# Designing a minibinder for phosphocarrier protein NPr

This site on NPr, a phosphocarrier protein from Rhodobacterales, posed a problem of mixed chemistry. Its helices displayed alanine, isoleucine and methionine close to arginine and glutamate, so a binder had to cover nonpolar surface while accommodating charges of both signs.

Target sequence: MATRTLEIVNEKGLHARASAKFAETVERFDAAATVRRDGLQAAGDSIMGLLMLAAARGTKIDVETTGPEAEPLMQALADLIGDFFGEGM

Starting binder, 67 residues: SRAMRILGAQVDAKTRENKRRIREIEALEGKIDPGDYERRLDNLLAEMDGQGQAFIAMVAAIVKANQ

Backbone model:
Amino acid sequence: MATRTLEIVNEKGLHARASAKFAETVERFDAAATVRRDGLQAAGDSIMGLLMLAAARGTKIDVETTGPEAEPLMQALADLIGDFFGEGM
Amino acid sequence: SRAMRILGAQVDAKTRENKRRIREIEALEGKIDPGDYERRLDNLLAEMDGQGQAFIAMVAAIVKANQ
Repeated sequence: MATRTLEIVNEKGLHARASAKFAETVERFDAAATVRRDGLQAAGDSIMGLLMLAAARGTKIDVETTGPEAEPLMQALADLIGDFFGEGM
Repeated sequence: SRAMRILGAQVDAKTRENKRRIREIEALEGKIDPGDYERRLDNLLAEMDGQGQAFIAMVAAIVKANQ
């Protein structure tokens, strides 16, 4: 199990394309993620759940990963977010 | 609350539907005109953003109703 607070840095925040990439990343690992913001939570593979967090640029999300590949999943999610979800900004 | 559980089921169903639609479009990459590929993906992503806003509004209404 791993837990981290990650900051959303891309211009559009956790919008549909970013949420889809987040969920796709989660599905590549033998692990699960739970994302929490402001009293709301979503499964990391739930695109619509992630959208509902309304995590705009500059907001912080709390991520918990569990399962055999919890640590590499956490690192991949941190890298994805830090790389602006591949959006260049 | 029962309203939040019902909303959660709708969110889950919509997520499954949208994952299927994304996979169907992504399977066409390189097989159809690139402009058509991007248009289909952009349209779906825009629809999903709208769905997200609708769910956010429903959560706000449920929370307000329970105060």

All structures and changes in binding came from computation, not from experiment. Each variant was built on the best design so far, called the baseline, and compared with it.

## Valine in place of Leu45

Leu45, on the binder's second helix, rested against target Ala16 and Arg17. Following its mutation to valine, the target was predicted to be bound better than by the baseline, and Val45 was kept.

Valine retained only the Arg17 contact, and binder Met48 left target Ile47. Arg17 also switched its salt bridge from binder Asp42 to binder Glu26, a pairing the shorter side chain may have made room for.

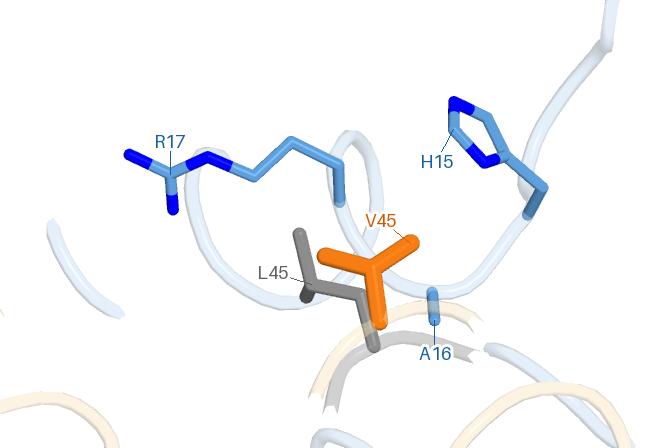
Valine in place of Leu45 beside target His15, Ala16 and Arg17, with the old side chain gray, the new one orange and target residues blue. Throughout, dashed lines are the polar contacts of just the one model drawn; a bond that most other predictions lack is treated as absent in the text.

## Glycine in place of Lys19, proline in place of Asp49

Lys19, on the binder's first helix, formed a salt bridge with target Glu27, hydrogen-bonded to the backbone of target Asp45 and lay against target Ile47. Asp49, on the second, touched target Ala16 and hydrogen-bonded to its backbone. The predicted binding outcome, against the baseline, was a large loss.

The binder could no longer be placed reliably. Both mutations removed hydrogen-bonding side chains, and both glycine and proline tend to destabilize helices, so either could have been responsible.

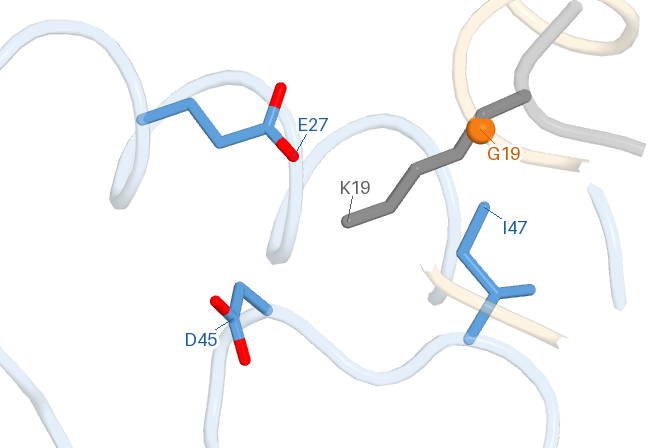
Glycine in place of Lys19, with target Glu27, Asp45 and Ile47.

## Asparagine in place of Glu26

Glu26, on the binder's first helix, now paired with target Arg17 but also sat near the like charge of target Glu24. With asparagine there, modelled target engagement was reduced relative to the baseline.

Asn26 only grazed Glu24, while binder Leu41 settled against Arg17. Losing the salt bridge apparently outweighed any relief from repulsion.

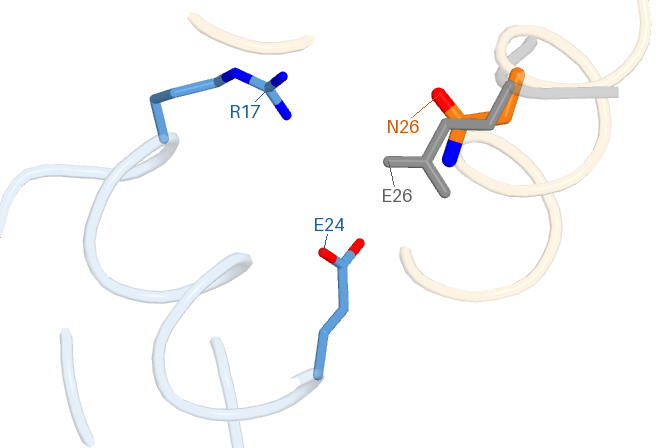
Asparagine in place of Glu26, with target Arg17 and Glu24.

## Alanine in place of Glu26

The same glutamate, the partner of target Arg17, was next cut back to alanine. After this mutation, the target was expected to be bound far more weakly than by the baseline.

Ala26 made no lasting contact. Both neutral replacements therefore suggested that the charge was useful in this baseline.

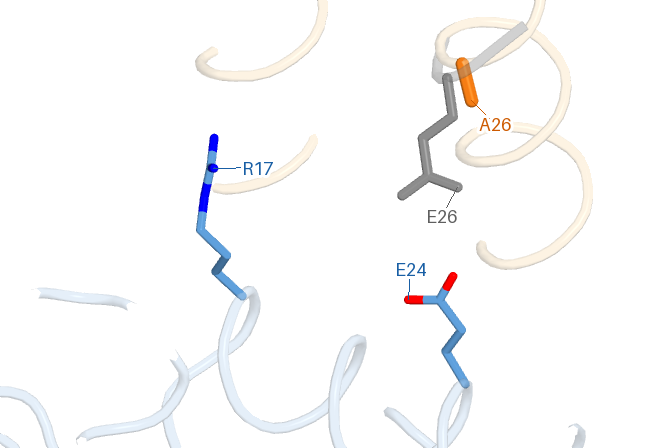
Alanine in place of Glu26, with target Arg17 and Glu24.

## Valine in place of Ile22, leucine in place of Val45

Ile22, on the binder's first helix, lightly brushed target Ala20, Glu24 and Ile47, while Val45 met target Arg17. Compared with the baseline, the computed binding outcome was a large loss.

Val22 lost touch with the target. Leu45 restored the Ala16 contact and the bridge from binder Asp42 to Arg17 returned, but binder Val11 and Lys14 left target Met48, and binder Thr15 exchanged its hydrogen bond there for packing. The first helix may have shifted, although the share due to Val22 was not isolated.

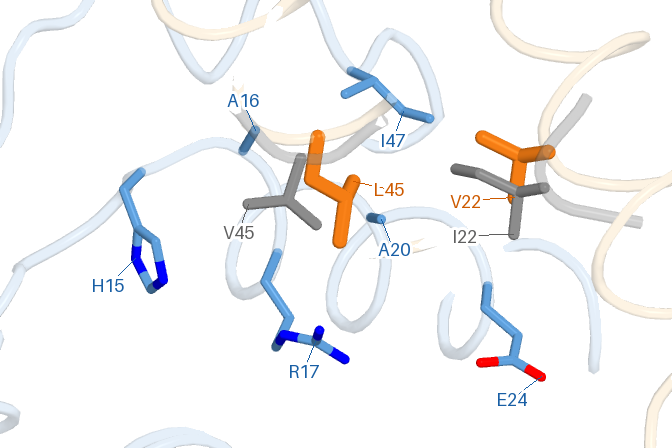
Leucine in place of Val45 and valine in place of Ile22, with target Ala16, Arg17, Ala20, Glu24 and Ile47.

## Phenylalanine in place of Asp49

Binder Asp49, hydrogen-bonded to the backbone of target Ala16, was now mutated alone. Predicted target engagement fell far below that of the baseline.

No dependable bound arrangement emerged. A phenyl ring cannot replace a carboxylate as the partner of a backbone amide, and its bulk may also have been hard to fit.

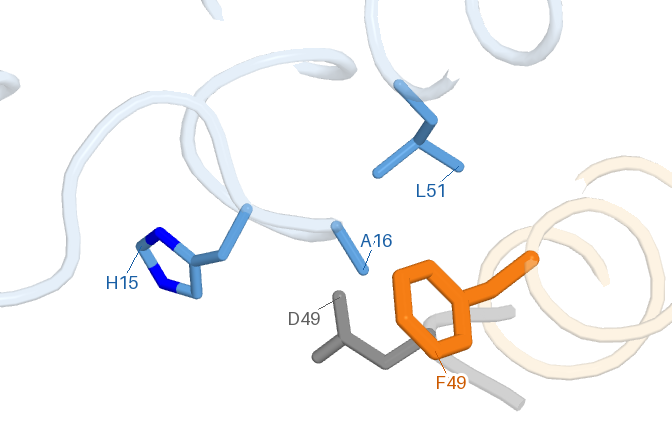
Phenylalanine in place of Asp49, with target His15, Ala16 and Leu51.

## Proline in place of Ala3, phenylalanine in place of Val45

Ala3, near the start of the binder's first helix, had no stable target contact, and Val45 leaned on target Arg17. Following both mutations, the target was predicted to be bound far better than by the baseline, and both were carried forward.

Phe45 spread across target Ala16, Arg17 and Ala20. Binder Met48 regained target Ile47, and binder Asp42 took back the Arg17 salt bridge from Glu26. A flat ring suits a surface of alanine methyl groups and arginine methylenes, making it the likelier contributor. Pro3 stayed off the target, but its effect was not separated.

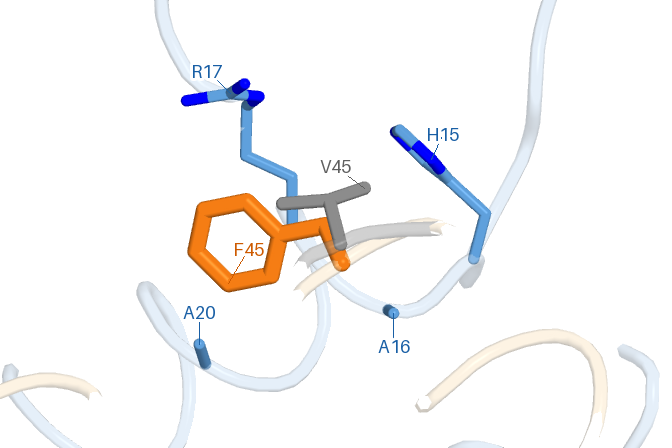
Phenylalanine in place of Val45, with target His15, Ala16, Arg17 and Ala20.

## Aspartate in place of Pro34, glutamine in place of Met48

On the binder's second helix, Pro34 made no sustained target contact, whereas Met48 nestled against target Ala16 and Ile47. The modelled binding outcome, relative to the new baseline, was a large loss.

Asp34 remained off the interface. Gln48 gave up both of methionine's partners and, along with binder Gln51, touched target Met48. A polar amide probably suited this nonpolar patch poorly, though an effect of Asp34 could not be excluded.

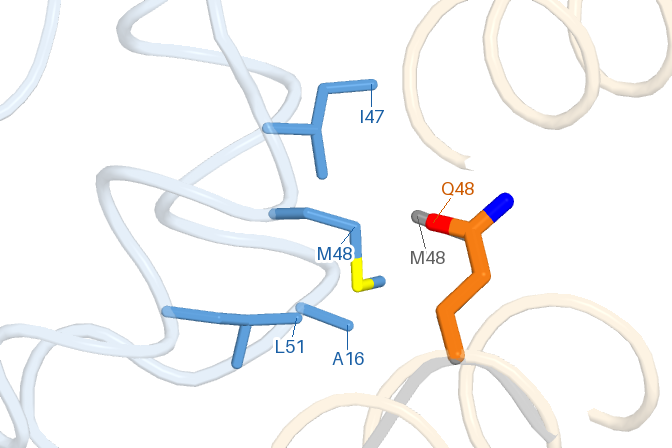
Glutamine in place of binder Met48, with target Ala16, Ile47, Met48 and Leu51.

## Glutamate in place of Asp42

Asp42, on the binder's second helix, formed the salt bridge with target Arg17. With glutamate, one methylene longer, computed target engagement was comparable to the baseline, so Asp42 stayed.

Glu42 only skimmed Arg17, suggesting that this particular bridge contributed little.

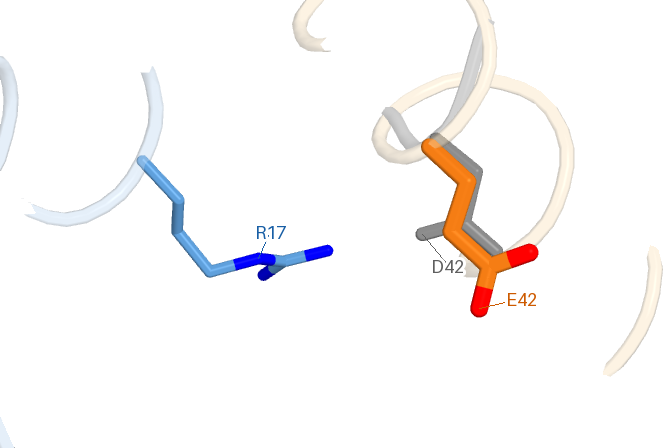
Glutamate in place of Asp42, with target Arg17.

## Histidine in place of Val59

Val59, late in the binder's second helix, scarcely reached target Met52. Following its mutation to histidine, the target was expected to be bound better than by the baseline, and His59 was retained.

The ring lay against Met52, while binder Val11 lost its contact there. Histidine's longer reach and flat face plausibly covered the methionine better.

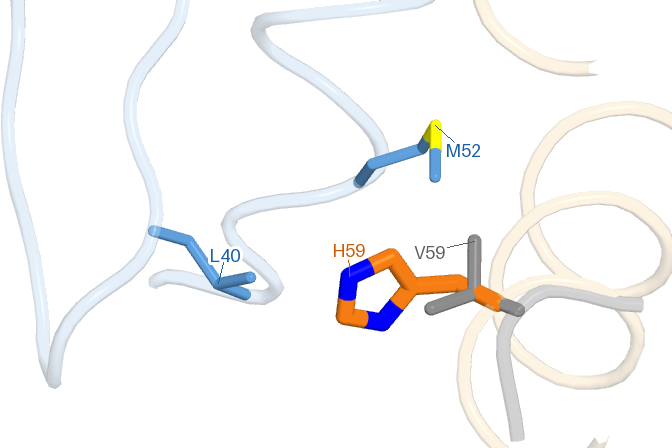
Histidine in place of Val59, with target Leu40 and Met52.

## Tyrosine in place of both Thr15 and Phe45

Thr15, on the binder's first helix, touched target Ser46 and Ile47 and hydrogen-bonded to the backbone of target Met48. Phe45 covered target Ala16, Arg17 and Ala20. Against the baseline, the predicted binding outcome was a large loss.

Tyr45 kept the same partners. Tyr15 instead bonded to the backbone of target Asp45, where binder Lys19 lost its own bond. Lys19 also left target Ile47, and binder Lys14 left target Met48. Crowding at position 15 seemed likely, but the hydroxyl of Tyr45 might also have carried a cost.

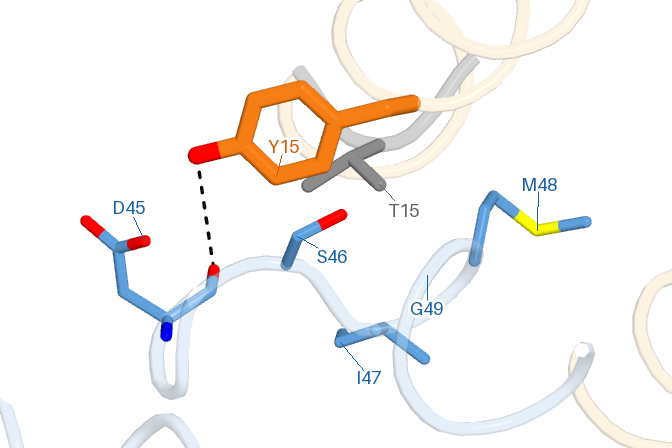
Tyrosine in place of Thr15, with target Asp45, Ser46, Ile47 and Met48.

## Tyrosine in place of Asn18, tryptophan in place of Phe45

Asn18, on the binder's first helix, grazed target Met48, while Phe45 lay over target Ala16, Arg17 and Ala20. Modelled target engagement was similar to that of the baseline, which stood.

Trp45 covered the same three residues, and binder Tyr18, Met48 and Gln51 all met target Met48. Binder Lys14 lost its contact and Asp42 its salt bridge, so gains and losses may have cancelled.

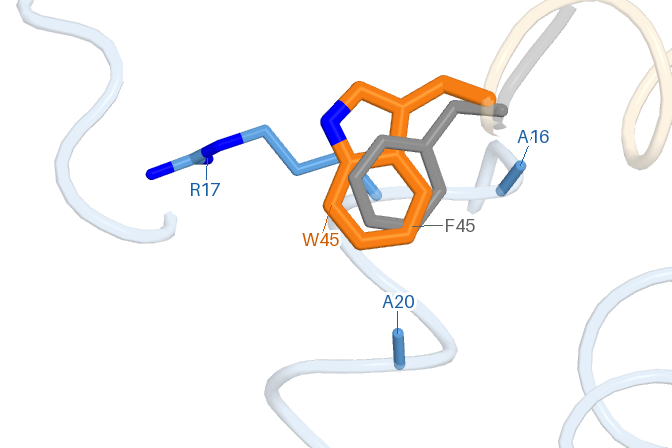
Tryptophan in place of Phe45, with target Ala16, Arg17 and Ala20.

## Alanine in place of Val11

Val11, on the binder's first helix, rested on target Met48. After its mutation to alanine, the target was predicted to be bound about as well as by the baseline, and Val11 remained.

Ala11 hardly reached that methionine, but binder Gln51 met it, and binder Thr15 gained a hydrogen bond to the backbone of target Ile47. These adjustments may have compensated.

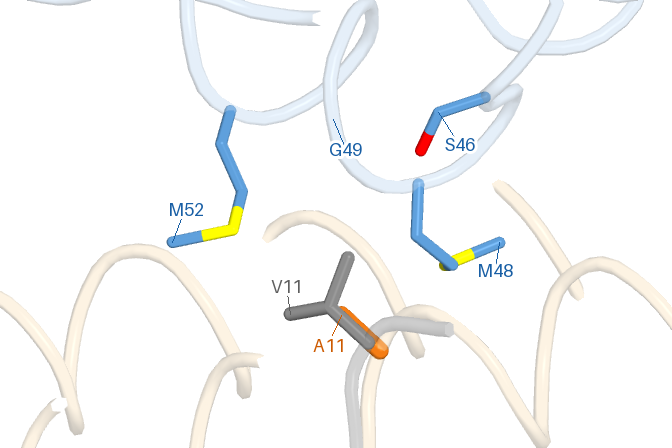
Alanine in place of Val11, with target Ser46, Met48, Gly49 and Met52.

## Leucine in place of Lys14, glutamine in place of Leu41

Binder Lys14 lay against target Met48, and Leu41, on the second helix, brushed target Arg17. With the baseline as the comparison, the computed binding outcome was a wash, and neither mutation was kept.

Both contacts persisted much as before. Leucine presumably supplied the same kind of nonpolar surface as lysine's hydrocarbon stem.

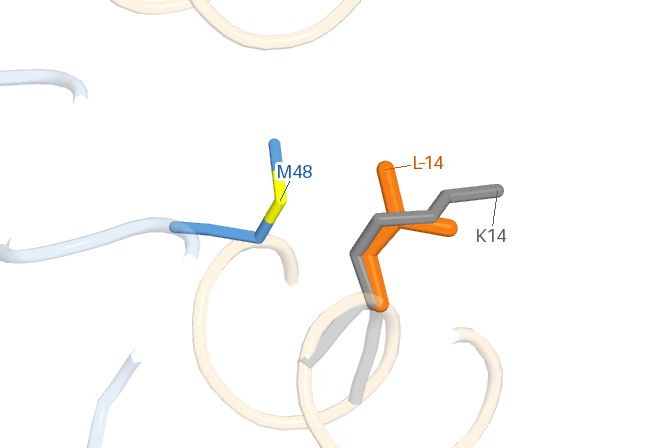
Leucine in place of Lys14, with target Met48.

## Valine in place of Gly52, tyrosine in place of Ile56

On the binder's second helix, Gly52 lightly touched target Met48 and Leu51, and Ile56 pressed on target Met52. Predicted target engagement was reduced relative to the baseline.

Val52 met target Leu51 and Met52, while Tyr56 kept the Met52 contact and hydrogen-bonded to the Leu51 backbone. These added contacts did not explain the loss, though the extra bulk may have introduced strain.

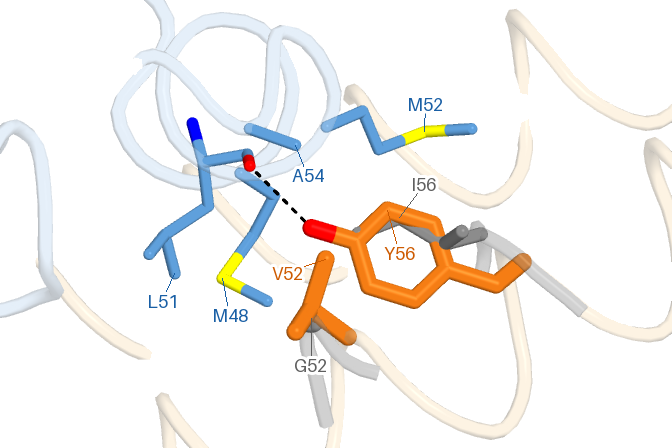
Tyrosine in place of Ile56 and valine in place of Gly52, with target Met48, Leu51, Met52 and Ala54.

## Asparagine in place of Leu7

Leu7, early in the binder's first helix, made glancing contact with target Met52. Following its mutation to asparagine, the target was expected to be bound less well than by the baseline.

Asn7 had no persistent contact, and binder Ile6 moved against Met52. So small a change explained little, but leucine may have helped support the helix.

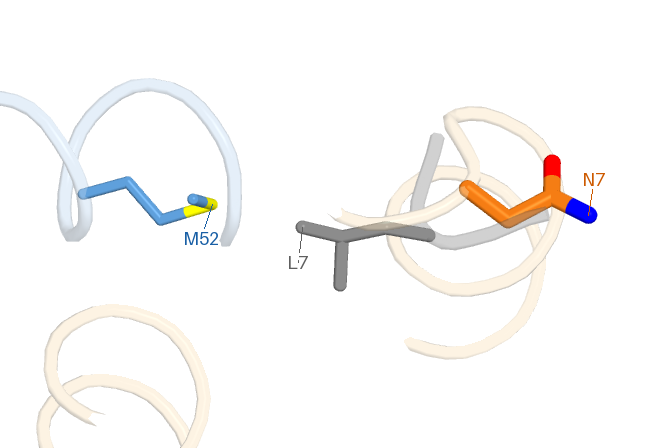
Asparagine in place of Leu7, with target Met52.

## What this target wanted from a binder

The best design carried proline in place of Ala3, phenylalanine in place of Leu45 and histidine in place of Val59. Its interface was modelled with confidence, and it was predicted to bind far better than the starting binder.

Final sequence: SRPMRILGAQVDAKTRENKRRIREIEALEGKIDPGDYERRLDNLFAEMDGQGQAFIAMHAAIVKANQ

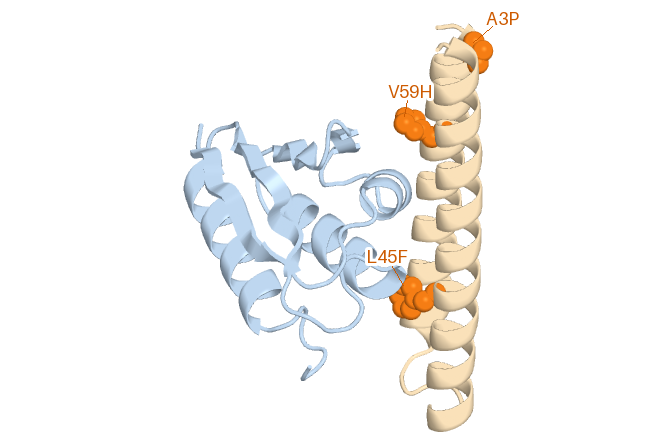
The whole final complex, with the target pale blue, the binder pale orange and side chains that differ from the start as orange spheres.

The predictions favored covering two largely nonpolar patches. Around target Ala16, Arg17, Ala20 and Ile47, they favored phenylalanine at binder position 45 and methionine at 48, although both were judged through paired mutations. Size alone was no guide at 45, since valine outranked leucine. Over target Met48 and Met52, they favored histidine at binder position 59, alongside Phe55 and Ile56, while positions 11 and 14 tolerated nonpolar replacements.

The favored polar contacts were hydrogen bonds from binder Thr15, Lys19 and Asp49 to the target backbone, with Lys19 also pairing with target Glu27. The value of an acid near target Arg17 depended on context: binder Glu26 mattered while it held the salt bridge, whereas the later Asp42 bridge appeared dispensable.

The predictions argued against bulk at binder position 49 and asparagine at 7. Less directly, through paired mutations, they disfavored helix breakers at 19 and 49, tyrosine at 15, a shorter side chain at 22, a polar one at 48 and larger ones at 52 and 56.